Scientist: The binder covers a run of strands on a monooxygenase, along with a short helix and nearby loops.

The target sequence is: MSATAANVYIALQNNDDTRPIIDAITEANPHAVVSQFPAMVKIDAPGHLTIVRELVAGKLGRDWDLQEIHLNLISLCGNIDEDEDAFTLRWNA

The starting 86-residue minibinder is: SEMEEIKRKILEILRKIMRFLNAQSGDEYDPEPSDIEYFDKILSKSKEIMIGVLQRFASALEPFVEENPEIREVYEEILELLRRLQ

Predicted complex (target, then binder):
Amino acid sequence: MSATAANVYIALQNNDDTRPIIDAITEANPHAVVSQFPAMVKIDAPGHLTIVRELVAGKLGRDWDLQEIHLNLISLCGNIDEDEDAFTLRWNA
Amino acid sequence: SEMEEIKRKILEILRKIMRFLNAQSGDEYDPEPSDIEYFDKILSKSKEIMIGVLQRFASALEPFVEENPEIREVYEEILELLRRLQ
């Protein structure tokens, strides 16, 4: 049993619409661990996890606004630091 | 109001989902208010967002319902809230 008290995470639906978003998140966060569930993907990272707007847009092949993340969001954990370029979950330490 | 009550219930369901997901990875972290702040903000925007969030919760939990009585209770509450919103 490998418990990590310091992780942040994001959990998203796992479908054709979210695949590019999940790919962008994992590419931007090589320290993250991806867990597959029947209908969702949970992406855990120690310390911080960043979603980069331009990378997601690139994977989708269209413009994408960080505010669109809620359309596929199941849950998240961590302090949110958001601007127009990135959405970051992190520890305040 | 009825919408504020429903939002409060959705946030409580979110807390239960977070505890469940953390337990799946052996983490006993309890959600803090800052962890639900994003949902508190988006749920206040519209009834359509509340419906969408609840539908995503239901889809995420449905595979666990048969073997997890506490998840089945949460799933049924989600369906009740969806009925109230439609």

How are its mutants judged?

Colleague: Each is compared with the current lead, initially the starting design. All structures and effects are computed predictions, with nothing measured in a lab.

Scientist: What about N to E at position 22 with E to S at position 32?

Colleague: Binder N22 grazes target Y9 and K42, while E32 has no steady partner. The mutant scores far below the start. It has no reliable pose, so contacts cannot explain why.

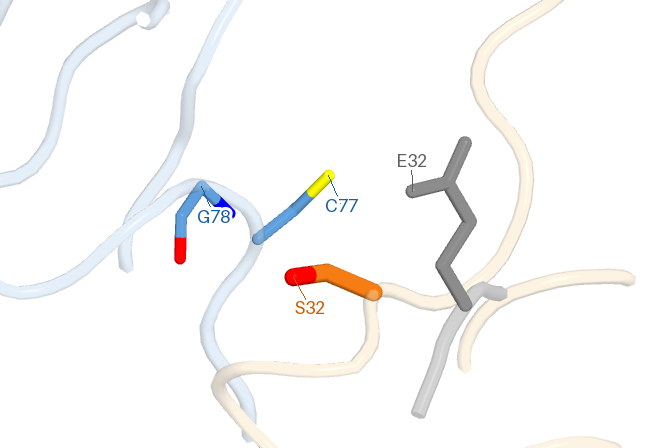
E to S at position 32 near target C77 and G78, with the old side chain gray, the new orange and target residues blue. These views use one predicted model apiece and draw its polar contacts as dashes; the description keeps to bonds found in a majority of the models.

Scientist: K to N at position 45 with R to E at position 56?

Colleague: Binder K45 makes no lasting contact, but R56 hydrogen-bonds to the backbone of target H70, L71 and L73. Predicted affinity is far lower, with no dependable pose. Glutamate cannot donate those bonds, a plausible cause.

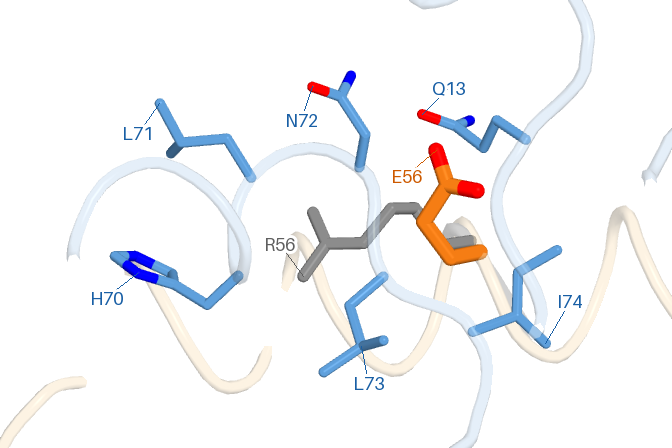
R to E at position 56, with target Q13 and H70 through I74.

Scientist: L to M at position 21 with Y to T at position 38?

Colleague: Binder L21 rests on target M40 and K42, and Y38 on target H70, L73, L76 and I80. The pair is predicted to be strongly deleterious. Placement is uncertain, though threonine may leave that largely hydrophobic patch underfilled.

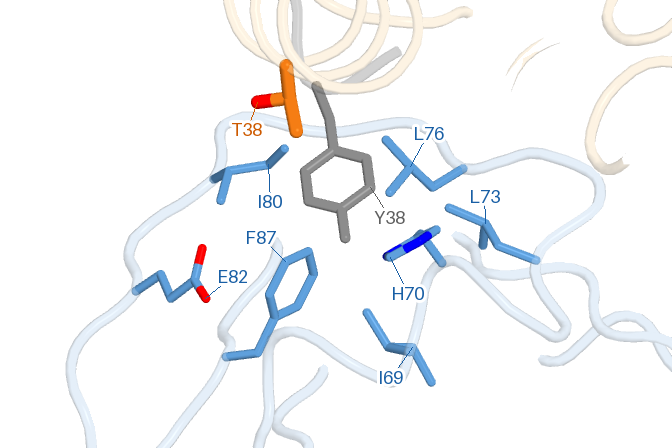
Y to T at position 38, with target H70, L73, L76 and I80.

Scientist: D to K at position 30 with S to E at position 59?

Colleague: Binder D30 lacks a steady partner, and S59 brushes target A39. This scores below the start. K30 grazes target C77 and E59 holds nothing, which explains little.

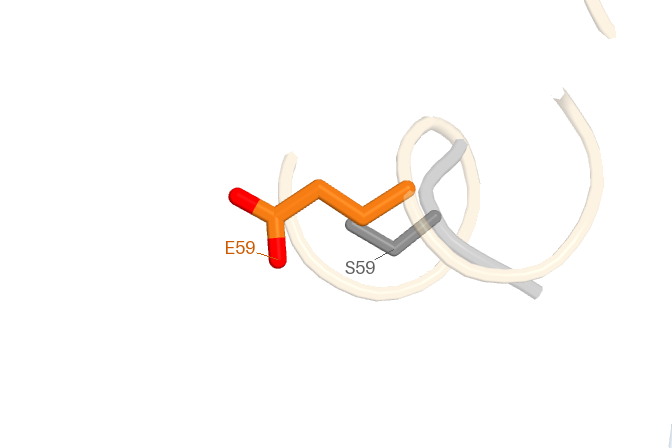
S to E at position 59, with no target residue close enough to draw.

Scientist: N to E at position 22 with D to A at position 35?

Colleague: Binder N22 skims target Y9 and K42, and D35 skims target L76 through G78. The pair is predicted to improve binding and becomes the current lead. A35 settles against target L76, while E22 has no steady contact. Removing a charge beside leucine may help.

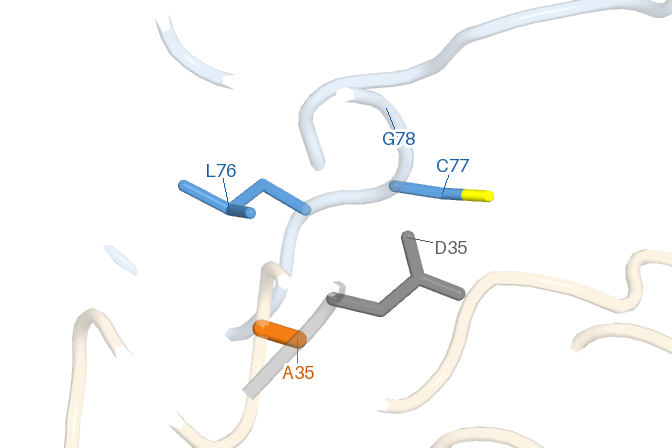
D to A at position 35, with target L76, C77 and G78.

Scientist: Y to F at position 29 with D to K at position 30?

Colleague: In the binder's loop, D30 is free, while Y29 touches target N7, Y9 and C77 and hydrogen-bonds to target K42 and D44. Predicted affinity is lower. The pose shifts and neither new residue holds the target, perhaps because the tyrosine hydroxyl anchors the loop.

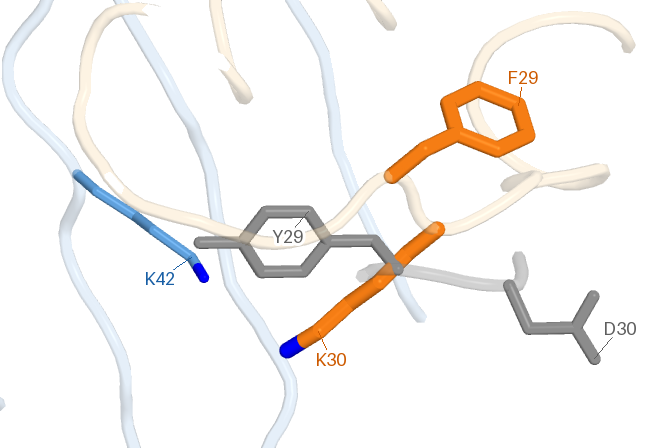
Y to F at position 29 and D to K at position 30, with target K42.

Scientist: S to L at position 34 with P to Y at position 63?

Colleague: Binder S34 hydrogen-bonds to target G78 and N79, and P63 meets target P38. The mutant is predicted to impair binding. L34 leans on target N79, and Y63 on target P38 and A39. Added bulk may fit poorly at either site.

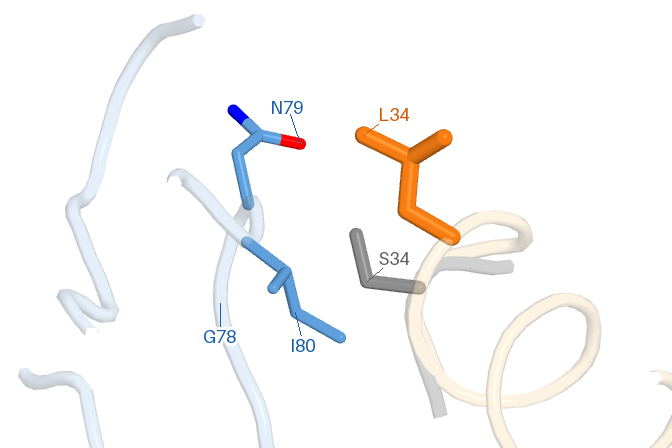
S to L at position 34, with target G78, N79 and I80.

Scientist: M to Q at position 18 with S to A at position 34?

Colleague: Binder M18 grazes target Y9, S75 and L76, and S34 has those same bonds. This is predicted to be neutral and is not kept. Q18 bonds to the backbone of target L76 and A34 meets target I80, possibly offsetting serine's lost bonds.

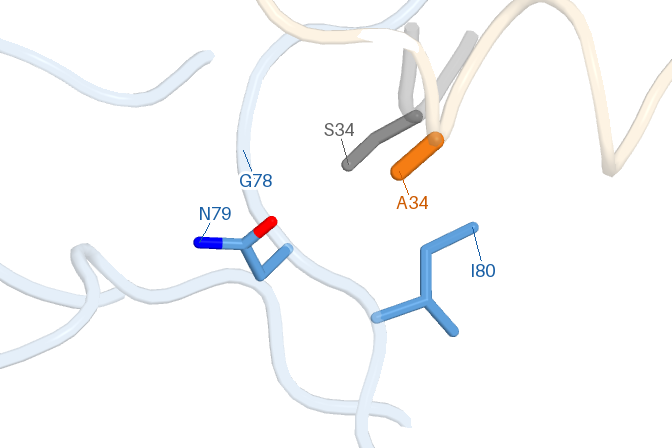
S to A at position 34, with target G78, N79 and I80.

Scientist: Y to H at position 38 with F to M at position 57?

Colleague: Binder Y38 nestles against target H70, L73, I80 and F87, and F57 against target I74. Predicted affinity is much lower. H38 trades target L73 and F87 for L76, and M57 scarcely reaches target I74, suggesting poorer hydrophobic coverage.

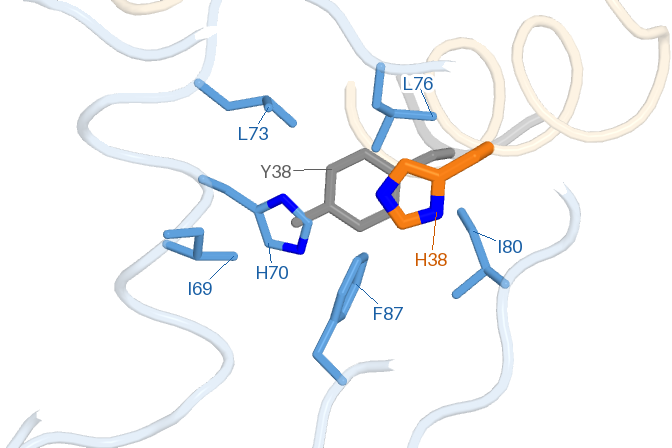
Y to H at position 38, with target H70, L73, L76, I80 and F87.

Scientist: M to Q at position 18 with Y to F at position 29?

Colleague: Binder M18 makes only glancing contacts, while Y29 bonds to target K42 and D44. This scores below the current lead. The pose shifts, with Q18 bonding to the backbone of target I74 and F29 lying against target M40, K42 and S75. The missing hydroxyl is again suspect.

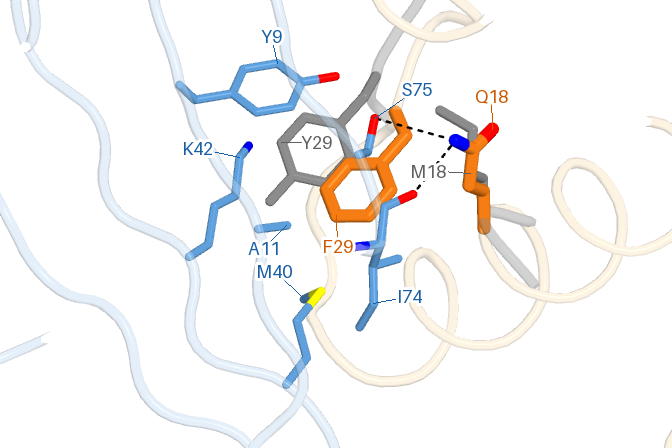
Y to F at position 29 and M to Q at position 18, with target M40, K42, I74 and S75.

Scientist: D to K at position 30 with E to S at position 32?

Colleague: Neither loop residue steadily touches the target. The pair is predicted to be strongly beneficial and joins the current lead. K30 lies against target A6 and W91, and S32 also meets that tryptophan, probably extending the interface. Each mutation also appears in lower-scoring mutants, so context seems to matter.

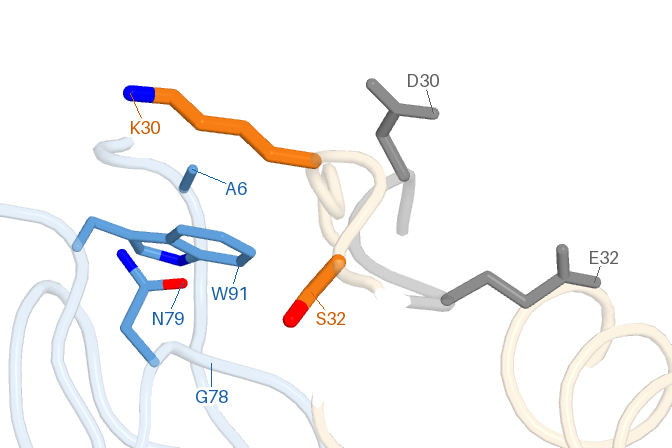
D to K at position 30 and E to S at position 32, with target A6, G78, N79 and W91.

Scientist: P to D at position 31 with I to T at position 42?

Colleague: Binder P31 brushes target W91, and I42 rests on target H70. Predicted affinity is higher, and both mutations carry forward. Those contacts persist, leaving the cause unclear, though binder S34 gains a bond to the backbone of target I80.

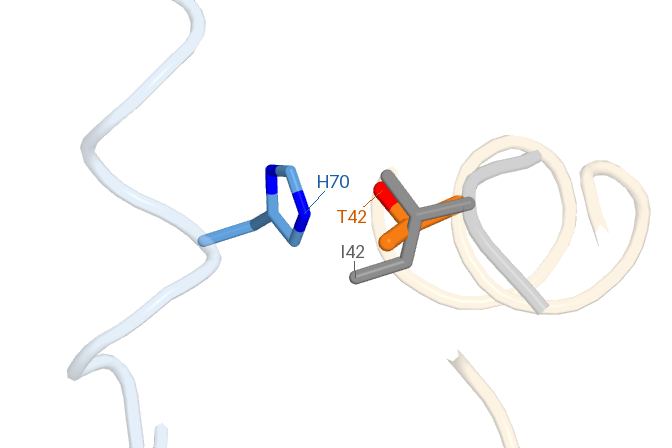
I to T at position 42, with target H70.

Scientist: S to Y at position 25 with R to N at position 56?

Colleague: Binder S25 grazes target K42, and R56 bonds to the backbone of target H70, L71 and L73. This scores far below the current lead. In a shifted pose, Y25 meets target F37 and N56 bonds to target Q13 and L73. Asparagine is probably too short to replace arginine's network.

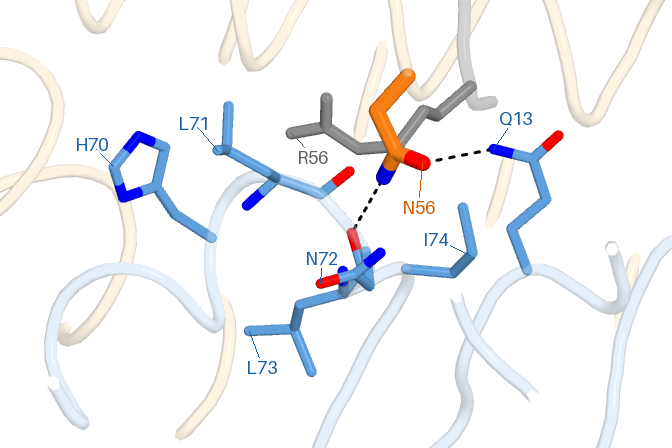
R to N at position 56, with target Q13 and H70 through I74.

Scientist: S to N at position 32 with Y to F at position 38?

Colleague: Binder S32 bonds to target N79 and touches target W91, while Y38 sits against target H70, L73, I80 and F87. The mutant is predicted to impair binding greatly. N32 bonds instead to the backbone of target L76 and G78, and F38 loses target H70. Either a rearranged loop or the absent hydroxyl could be responsible.

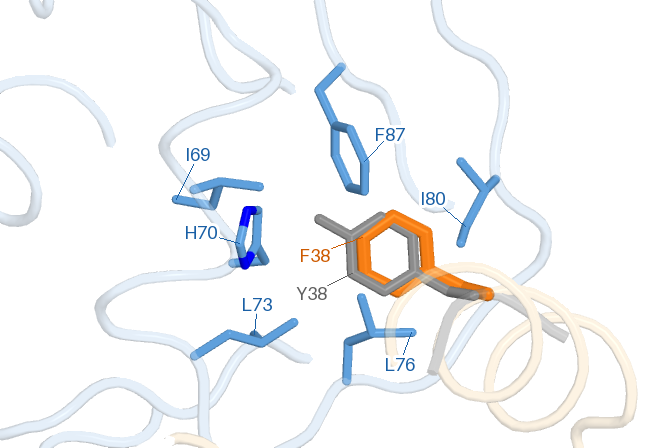
Y to F at position 38, with target H70, L73, L76, I80 and F87.

Scientist: Y to F at position 29 with K to P at position 30?

Colleague: Binder Y29 bonds to target K42 and D44, and K30 covers target A6 and W91. Predicted affinity is far lower. The pose shifts, F29 moves toward target A11 and M40, and P30 only skims target Y9. The loop seems to lose both footholds.

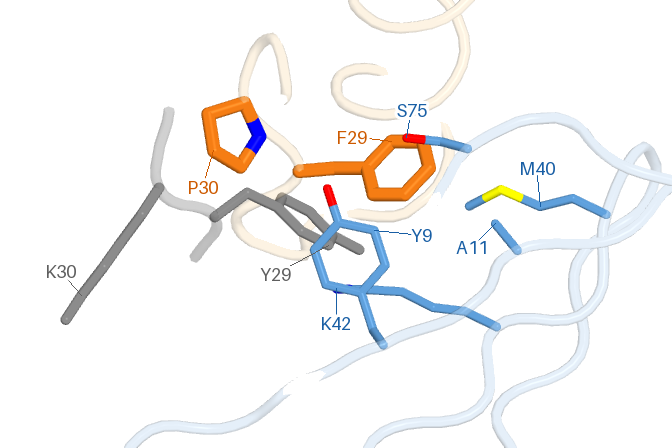
Y to F at position 29 and K to P at position 30, with target Y9, A11, M40 and K42.

Scientist: D to Y at position 27 with K to S at position 45?

Colleague: Binder D27 hydrogen-bonds to target N7, despite sitting near the like-charged target D44, and K45 has no steady partner. The pair is predicted to be strongly deleterious. No trustworthy pose emerges, so blaming the lost aspartate bond is tentative.

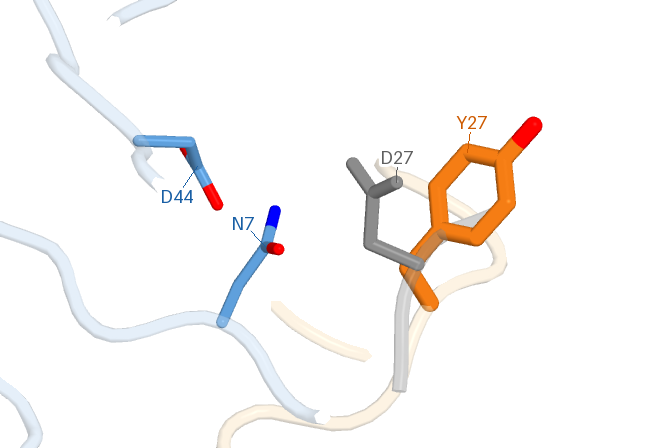
D to Y at position 27, with target N7 and D44.

Scientist: Which design comes out best overall?

Colleague: The binder carrying E22, K30, D31, S32, A35 and T42, which scores far above the start and has a confidently modelled interface.

Its sequence is: SEMEEIKRKILEILRKIMRFLEAQSGDEYKDSPSAIEYFDKTLSKSKEIMIGVLQRFASALEPFVEENPEIREVYEEILELLRRLQ

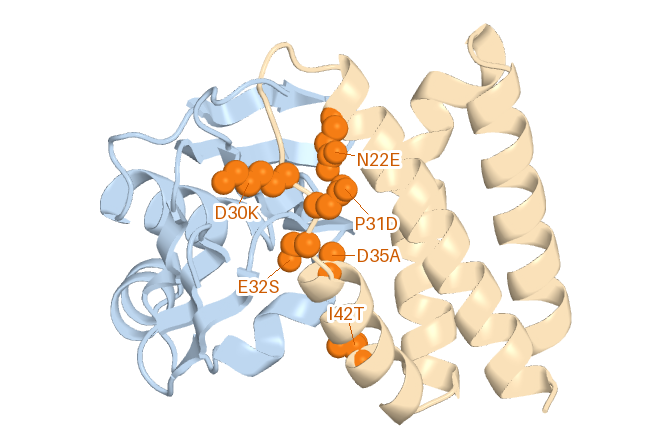
The final complex, with the target pale blue, the binder pale orange and side chains that differ from the start as orange spheres.

Scientist: What does this target want from a binder?

Colleague: The predictions favor arginine at binder position 56, long enough to donate bonds to the backbone around the end of the target's helix. They favor tyrosine at 38, against target H70 and its hydrophobic neighbors, and at 29, where the hydroxyl reaches target K42 and D44. Around these, they favor binder D27 beside target N7, K30 and S32 together against target W91, and a small nonpolar A35 against target L76. Hydrophobic binder L21, F57 and A60 cover target M40 and I74.

They disfavor mutants that remove either tyrosine's hydroxyl, shorten or reverse the charge of R56, or add bulk at binder positions 27, 32 or 34. Because the mutations come in pairs, each single-position preference remains an inference.